Student: The target is a RelE/StbE-family mRNA interferase toxin, part of a type II toxin-antitoxin system, from a Myxococcales bacterium. The binder is a nanobody, and both chains are numbered straight along the sequence shown.
Target: MNLTRRVQKQILKLPAHVQRKLLTWSRMVGKLGLEEVRKVPGWHDEPLVGPRRDSRSIRLSRAYRAMYRVVQDRGEEVVSVEEVNKHDY
Starting nanobody: DVQLQASGGGSVQAGGSLRLSCVASQNLLSVDIVGWYRQVPGSQRERVALIVDDDTFYAGSVEGRFTISRDNAKNSIYLQMNNLKPEDSAVYYCRAYADRSYWGQGTQVTVSS

Predicted starting complex, target first:
């Protein structure tokens, strides 16, 4: 799984429970594969629309979602976390 | 290598309960993903429940009726199945993910109307 430098900095500022949830998702993806993890309903893995239609989101908590896409890196599919956003009301 | 032994299956009427057990040959302290899957002949195995670290995840069809747990002191993984329905009939397999995925041999659950 790839993280941009911007995302790495975002992660350090997140609440501890949100950081733990992202780590859990990453571990599941690495061990079970993305296709299986997408079938787990607790993650609410949904496609984005419009300009980000190549990306998907997962729910880390009530207020936080992570955006990711699958990219090719040297002939392998790699999950790239692109952004972690807070969605307060 | 991790060997998994599943047990606790059987026949029960709809509305009944069963508890499945899965005993590992090695301690599970370093195993961060364990779970139960089920399979009806002719279909792929489907995920029923997982424990990932301290989090649990359930298939929508069993949520609220099934409870997964683990007891590291007994090297065991459990599935408490309540309010069983005929569509829950399947062979149930436990899974532990250590260096790779290890599967139990399965235990048959049959739920009659």
């Amino acid at each position: 799984m790839n993280l941009t430098r911007r995302v790495q900095k975002q992660i350090l500022k997140l609440p501890a429970h949100v950081q733990r949830k992202l780590l859990t998702w990453s571990r599941m993806v690495g061990k079970l594969g993305l296709e299986e993890v997408r079938k787990v309903p607790g993650w609410h893995d949904e496609p984005l629309v419009g300009p980000r239609r190549d990306s998907r989101s997962i729910r880390l908590s009530r207020a936080y979602r992570a955006m990711y896409r699958v990219v090719q890196d040297r002939g392998e599919e790699v999950v790239s976390v692109e952004e972690v956003n807070k969605h307060d009301y | 290598d991790v060997q998994l032994q599943a047990s606790g299956g059987g026949s029960v009427q709809a509305g009944g309960s069963l508890r499945l057990s899965c005993v590992a040959s090695q301690n599970l302290l370093s195993v961060d993903i364990v779970g139960w899957y089920r399979q009806v002949p002719g279909s792929q195995r489907e995920r029923v429940a997982l424990i990932v670290d301290d989090d649990t995840f359930y298939a929508g069809s069993v949520e609220g009726r099934f409870t997964i747990s683990r007891d590291n002191a007994k090297n065991s993984i459990y599935l408490q199945m309540n309010n069983l329905k005929p569509e829950d009939s399947a062979v149930y397999y436990c899974r532990a993910y250590a260096d790779r995925s290890y599967w139990g041999q399965g235990t048959q659950v049959t739920v009659s109307s």

Tutor: Every verdict on binding here is computed from a predicted interface, and the structures are modelled too; nothing has been measured.

Student: Trial 1 combines D53G in CDR2 with Y97V in CDR3. In the model, the binder's D53 forms a salt bridge with the target's R27. Y97 packs on the target's K31, and its side chain hydrogen-bonds to that residue's backbone. Do these swaps compromise predicted binding relative to the parent sequence?

Tutor: No, the pair is a predicted improvement, so both swaps carry forward. G53 has no steady contact, while V97 still packs on K31. Nearby, the backbone of the binder's A98 now hydrogen-bonds to K31, and D55 packs on the target's T24. That new backbone bond may make up for the one Y97 gave, though the two swaps can't be judged separately.

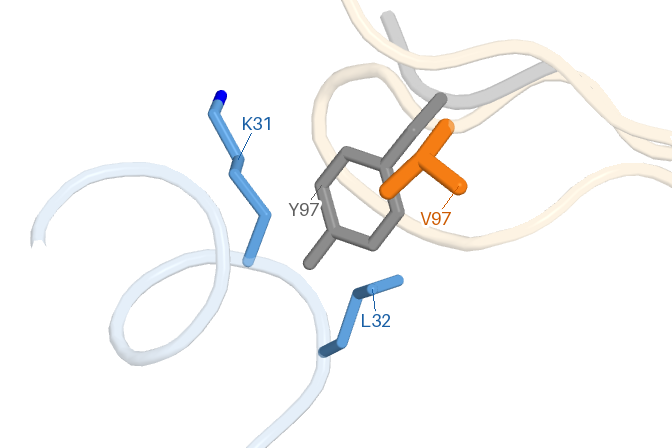
Y97V in close-up, with the old side chain gray, the new one orange and the target's K31 and L32 blue. Throughout, dashed lines are the polar contacts of just the one model drawn; some don't hold up in repeat predictions, and the text doesn't count them.

Student: Trial 2 is D55V with Y58L, both in CDR2. D55 has a salt bridge with the target's R20, and it hydrogen-bonds to and packs on T24. Y58 has no steady contact. Does the variant still hold onto the target as well as before, by prediction?

Tutor: No, it is expected to hold on far less well, so the parent sequence stays. The model no longer settles on a binding arrangement that can be trusted, so there are no new contacts to read. Valine has no charge to offer R20, which is a likely part of the trouble, but Y58L changed at the same time.

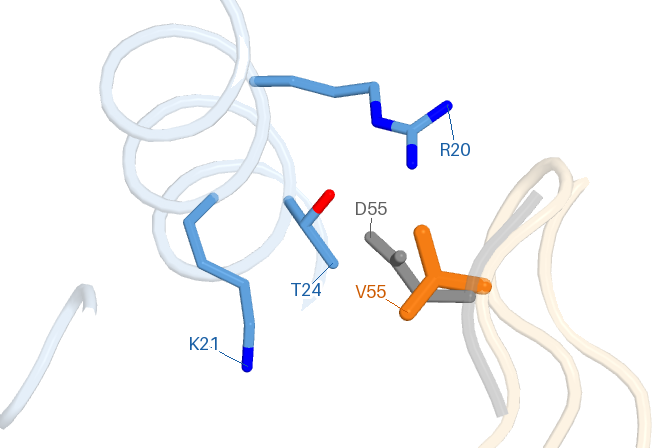
D55V in close-up, with the target's R20, K21 and T24.

Student: Trial 3 takes I33V in CDR1 together with A98G and R100G in CDR3. I33 packs on the target's K31 and L32, A98's backbone hydrogen-bonds to K31, and R100 touches nothing steadily. What happens to predicted affinity?

Tutor: It falls. Yet V33 still packs on K31 and L32, G98 keeps the backbone hydrogen bond, and the binder's D32 even gains a salt bridge with K31. The contacts don't explain the loss. Two added glycines could make CDR3 more flexible, but that is only an inference.

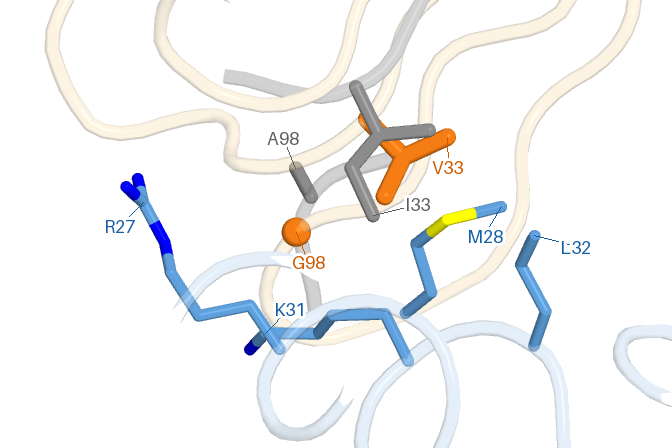
I33V and A98G in close-up, with the target's R27, M28, K31 and L32.

Student: Trial 4 is F57L in CDR2 with R95F in CDR3. F57 packs on the target's T24, M28, V40 and W43, and R95 has a salt bridge with the target's E36. Is this pair likely to strengthen binding?

Tutor: No, it probably weakens it, and by a large margin. The predicted complex is too uncertain to give contacts for either new residue. Phenylalanine can't replace the positive charge that R95 sets against E36, while leucine gives up an aromatic ring. Either loss could matter, and this trial can't separate them.

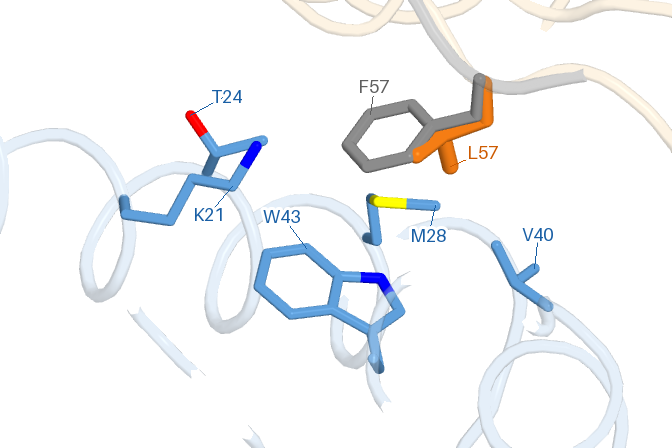
F57L laid onto the earlier design's pose, with the target's K21, T24, M28, V40 and W43.

Student: Trial 5 is a single swap, D55Q. The old aspartate has the R20 salt bridge, plus a hydrogen bond to and packing on T24. Does D55Q compromise predicted binding?

Tutor: Yes, it compromises it, plainly though not drastically. Q55 keeps a hydrogen bond to T24 and packs on the target's K21, but the salt bridge with R20 is gone. Glutamine is polar but neutral, so the missing negative charge is the likely cause. No other swap clouds the result.

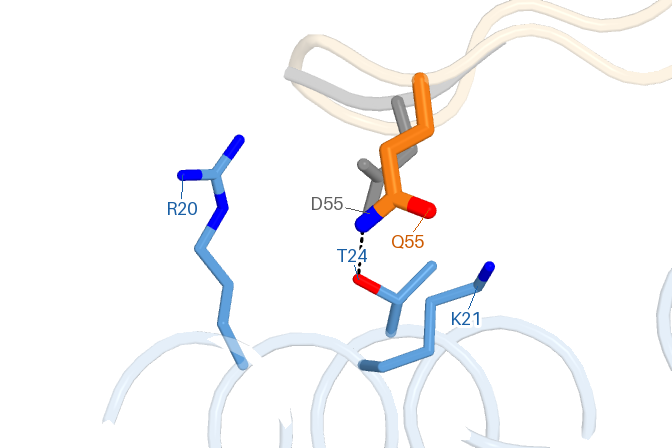
D55Q in close-up, with the target's R20, K21 and T24.

Student: Trial 6 is F57Y alone. F57 sits on T24, M28, V40 and W43 of the target. Does the F57Y variant hold on as well in the predictions?

Tutor: No, it is predicted to hold on less well. Y57 packs on the same four residues, so the ring keeps its place, although the neighbouring D55 stops packing on T24. Tyrosine's extra hydroxyl may sit poorly against a largely apolar patch.

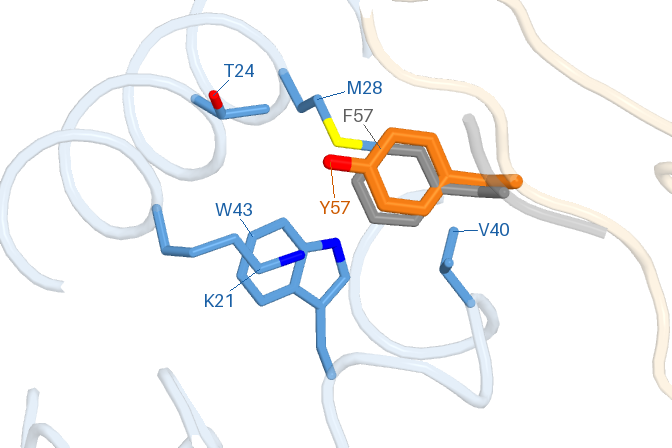
F57Y in close-up, with the target's K21, T24, M28, V40 and W43.

Student: Trial 7 changes both of those positions, with D55Y and F57E. D55 brings the R20 salt bridge and the T24 contacts, and F57 brings the packing on T24, M28, V40 and W43. What happens to affinity for the target when they go in together?

Tutor: Predicted affinity falls. The model gives no dependable placement for Y55 or E57. The pair removes a negative charge near R20 and puts one where F57 met M28, V40 and W43, a likely mismatch at both ends. How much each swap costs remains unknown.

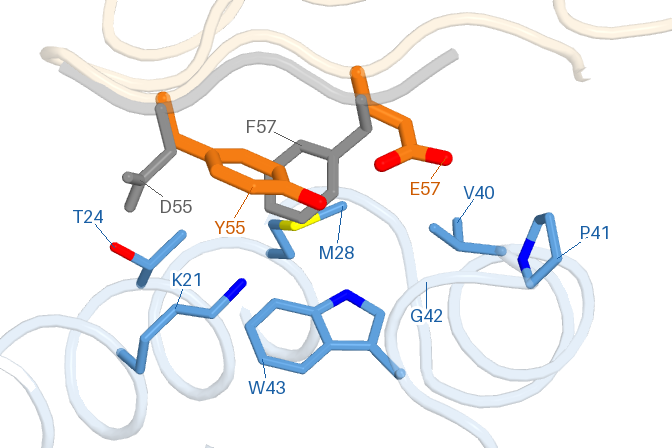
D55Y and F57E in close-up, with the target's K21, T24, M28, V40, P41, G42 and W43.

Student: Trial 8 is I33V with V97Y, which restores the starting tyrosine at 97. I33 packs on K31 and L32 of the target, and V97 packs on K31. Is this likely to strengthen binding?

Tutor: No, it is expected to weaken it greatly, and the modelled interface is too unsure to read. Valine is smaller than isoleucine and tyrosine much bulkier than valine, so the fit around K31 may suffer. Which swap does the damage isn't isolated.

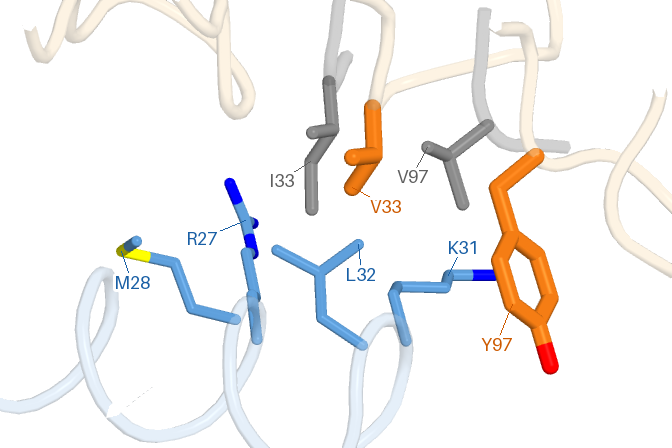
I33V and V97Y in close-up, with the target's R27, M28, K31 and L32.

Student: Trial 9 is D55N with R95V. D55 pairs with R20 and contacts T24, while R95 pairs with E36. Do these swaps compromise binding, according to the model?

Tutor: Yes, severely. No reliable contacts can be assigned to N55 or V95. Both swaps remove a charge that faces an opposite charge on the target, which probably explains much of the drop. The two losses arrive together, so neither can be blamed alone.

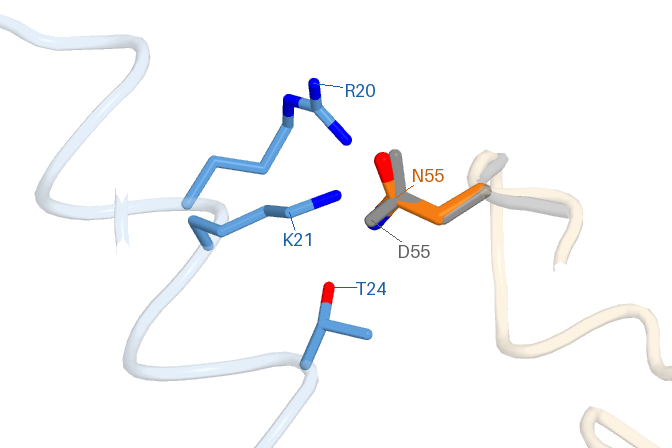
D55N laid onto the earlier design's pose, with the target's R20, K21 and T24.

Student: Trial 10 moves to CDR1, with D32S and I33F. D32 has a salt bridge with the target's R27, and I33 packs on K31 and L32. Does the variant still hold onto the target as well as before?

Tutor: No, the prediction is that it holds on much less well, with no clear binding arrangement. Serine can't form the salt bridge that D32 had with R27, and that may contribute. The bulkier F33 may also fit badly, so the blame stays shared.

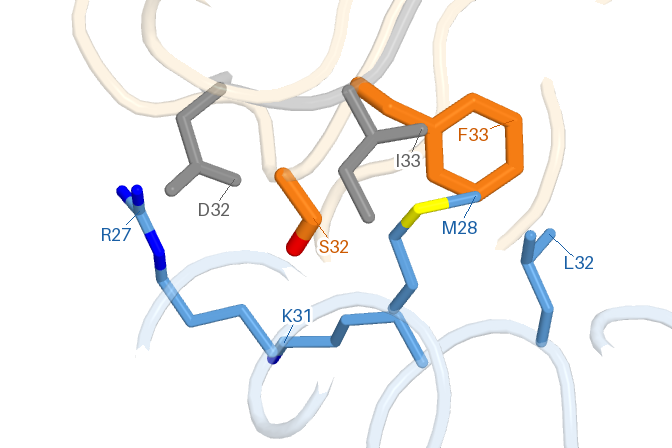
I33F and D32S in close-up, with the target's R27, M28, K31 and L32.

Student: Trial 11 has three swaps: D55T, F57H and A98P. D55 gives the R20 salt bridge and T24 contacts, F57 covers T24, M28, V40 and W43, and A98's backbone hydrogen-bonds to K31. What happens to predicted affinity?

Tutor: It falls sharply, and the modelled complex is too doubtful to show what the new residues do. Threonine lacks aspartate's charge, and histidine is more polar than phenylalanine, so CDR2 probably suits its surroundings less well. The part played by A98P can't be told from this trial.

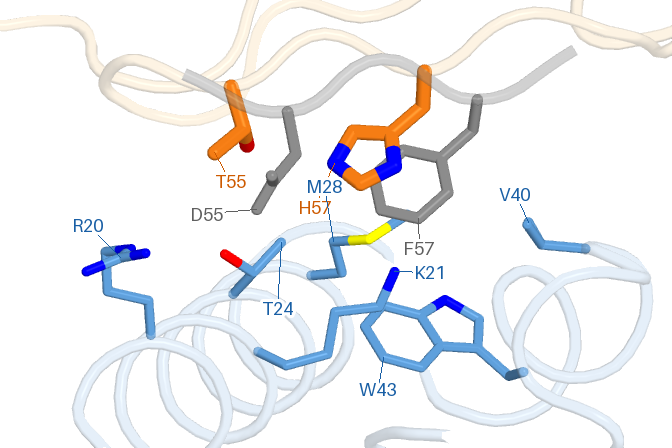
F57H and D55T in close-up, with the target's R20, K21, T24, M28, V40 and W43.

Student: Trial 12 stays in CDR3, with V97Y and A98P. V97 packs on K31, and A98's backbone hydrogen-bonds to the same target residue. Is the pair likely to strengthen binding?

Tutor: No, it probably weakens it by a wide margin. Again the model offers no firm contacts. A bulky tyrosine beside a rigid proline may not fit this stretch near K31, but the trial tests only the combination.

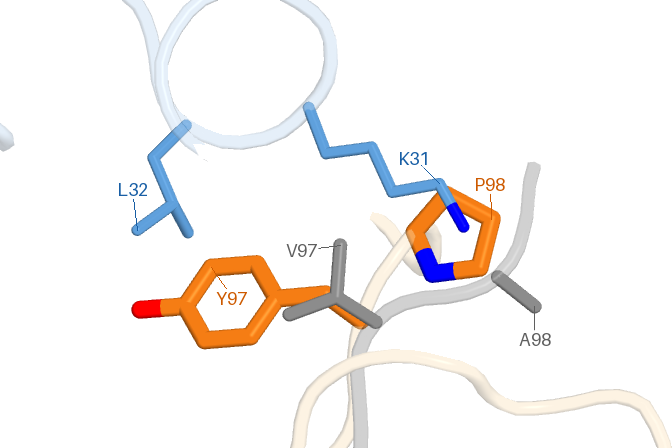
V97Y and A98P in close-up, with the target's K31 and L32.

Student: Trial 13 pairs A98P with V52A in CDR2. V52 packs on the target's T24 and M28, and A98 still has its backbone hydrogen bond to K31. Does this compromise predicted binding?

Tutor: No, it's a predicted improvement, and both swaps carry forward. A52 packs on M28 only, and P98 keeps the backbone bond to K31. Elsewhere, I33 now reaches M28, and D55 trades its salt bridge with R20 for one with K21, while F57 loses T24. The smaller alanine may leave room for I33 at M28. Proline at 98 is evidently tolerated in this setting, but neither swap earns the credit alone.

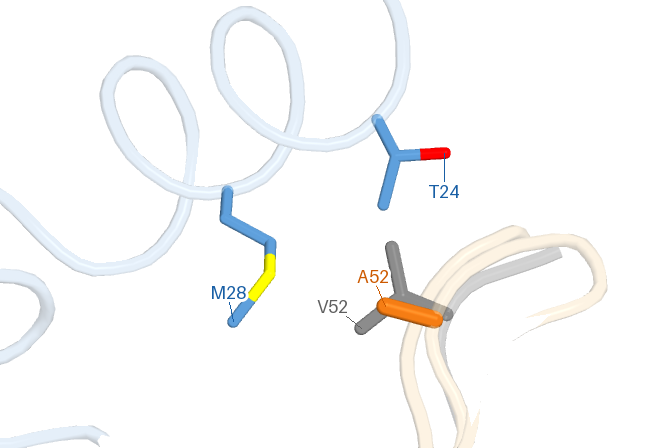
V52A in close-up, with the target's T24 and M28.

Student: Trial 14 is Y58I alone. In the current model, Y58 makes only marginal contact with the target's P41. Does the variant hold on as well as before?

Tutor: Yes, just as well, by prediction; the parent sequence is kept. I58 has no steady contact, while F57 packs on T24 again. With so little touching the target at 58, a near-neutral result is unsurprising.

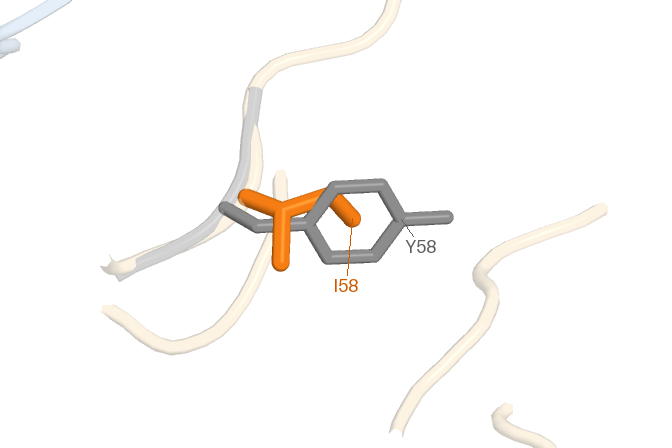
Y58I in close-up, where no target residue is close enough to be drawn.

Student: Trial 15 is Y58P with R95W. Y58 has that slight touch on P41, and R95 has its salt bridge with E36. What happens to affinity when both are introduced?

Tutor: Predicted affinity falls heavily, and the model gives no trustworthy contacts. Tryptophan has no positive charge to answer E36, a likely reason for some of the loss. Proline at 58 could also disturb the loop, so the cause isn't settled.

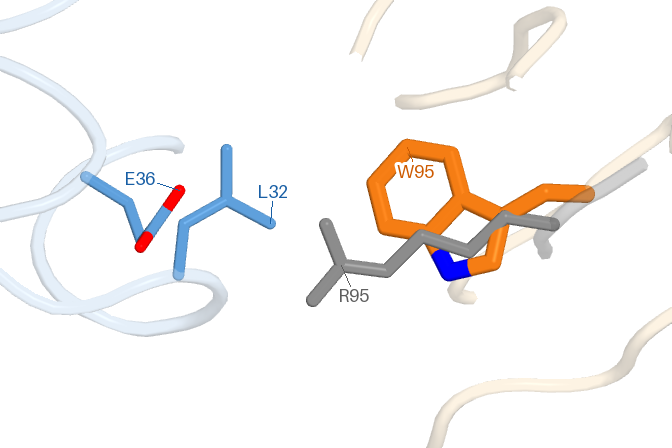
R95W in close-up, with the target's L32 and E36.

Student: Trial 16 has L29K and V31D in CDR1, plus D54I in CDR2. L29 and V31 have no steady contact, and D54 only grazes the target's R20. Is this set likely to strengthen binding?

Tutor: Yes, likely, and all three carry forward. K29 still touches nothing steadily, D31's backbone hydrogen-bonds to K31, and I54 packs on R20. D55 regains its salt bridge with R20, though D32 loses the one with R27. Isoleucine's larger apolar side chain may pack better along R20, but the gain belongs to the set.

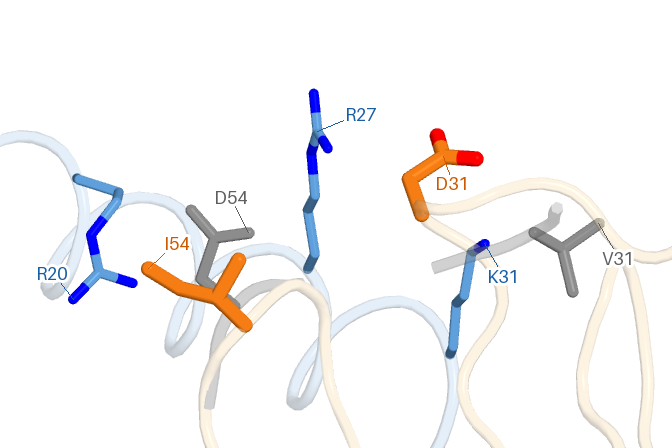
V31D and D54I in close-up, with the target's R20, R27 and K31.

Student: Trial 17 is V34L alone, in CDR1. V34 has no steady contact with the target. Does it compromise predicted binding?

Tutor: No, it's an improvement in the predictions, so L34 carries forward. L34 doesn't touch the target either, but the binder's D31 now packs on R27 and forms a salt bridge with K31. The larger leucine may support CDR1 from behind, an indirect effect that the contacts only hint at.

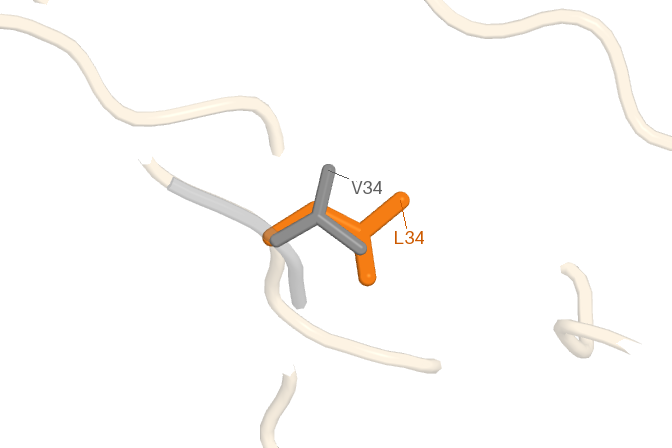
V34L in close-up, where no target residue is close enough to be drawn.

Student: Trial 18 is D31G alone. D31 packs on R27, has a salt bridge with K31, and hydrogen-bonds to K31 through its backbone. Does the variant still hold on as well?

Tutor: Yes, just as well, as far as the model can tell, so the parent sequence stays. G31 keeps the backbone bond but loses the side-chain contacts. The neighbouring D32 also has a salt bridge with K31, which may be why the charge at 31 can be spared.

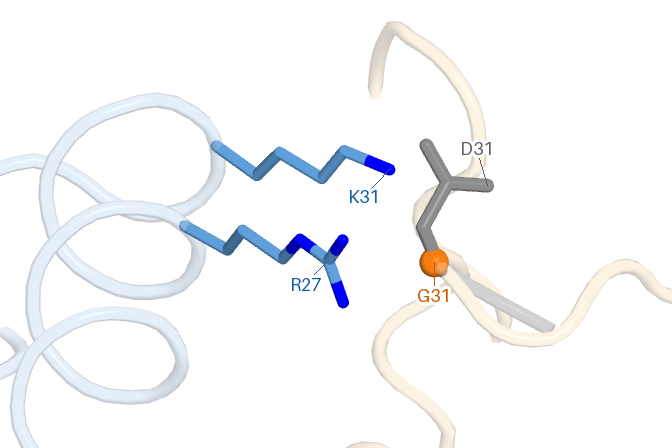
D31G in close-up, with the target's R27 and K31.

Student: Which design comes out best, and what does this target want from a binder?

Tutor: The best is the one from trial 17, predicted to be far better than the start. It carries D53G, Y97V, V52A, A98P, L29K, V31D, D54I and V34L.
Best design: DVQLQASGGGSVQAGGSLRLSCVASQNLKSDDILGWYRQVPGSQRERVALIAGIDTFYAGSVEGRFTISRDNAKNSIYLQMNNLKPEDSAVYYCRAVPDRSYWGQGTQVTVSS

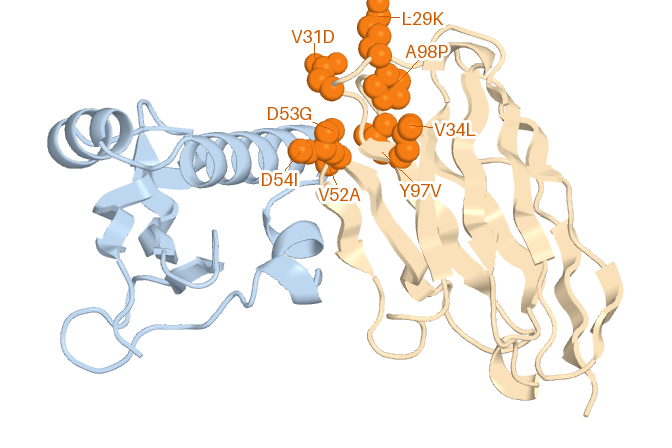
The whole final complex, with the target pale blue, the binder pale orange and the side chains that differ from the start as orange spheres.

Tutor: The predictions favor matching charges around a small apolar patch. In CDR2, keep the binder's D55 negative, facing the target's R20 and K21: glutamine alone costs binding, and every other replacement sits in a losing combination. Keep phenylalanine at 57 against M28, V40 and W43, since even tyrosine alone is worse. Isoleucine at 54 and alanine at 52 appear in winning sets, without separate proof.

In CDR3, keep R95 positive for E36. Its apolar replacements all come with large predicted losses, though never alone. A compact valine at 97 looks preferable to tyrosine, which fails both times it returns, each time with a partner. Proline at 98 depends on its company, losing in two combinations and winning in one.

In CDR1, I33 packs on M28, K31 and L32, and both valine and phenylalanine appear only in losing sets. An acid at 32 suits R27 or K31, but the charge at 31 looks optional. Leucine at 34 helps without touching the target, while 58 tolerates isoleucine. The framework's Y37 and R47 contact E36 and the K39–V40 stretch; they were never varied, so keeping them is the cautious choice. Above all, avoid stripping charge from 55 or 95, or placing polar groups at 57.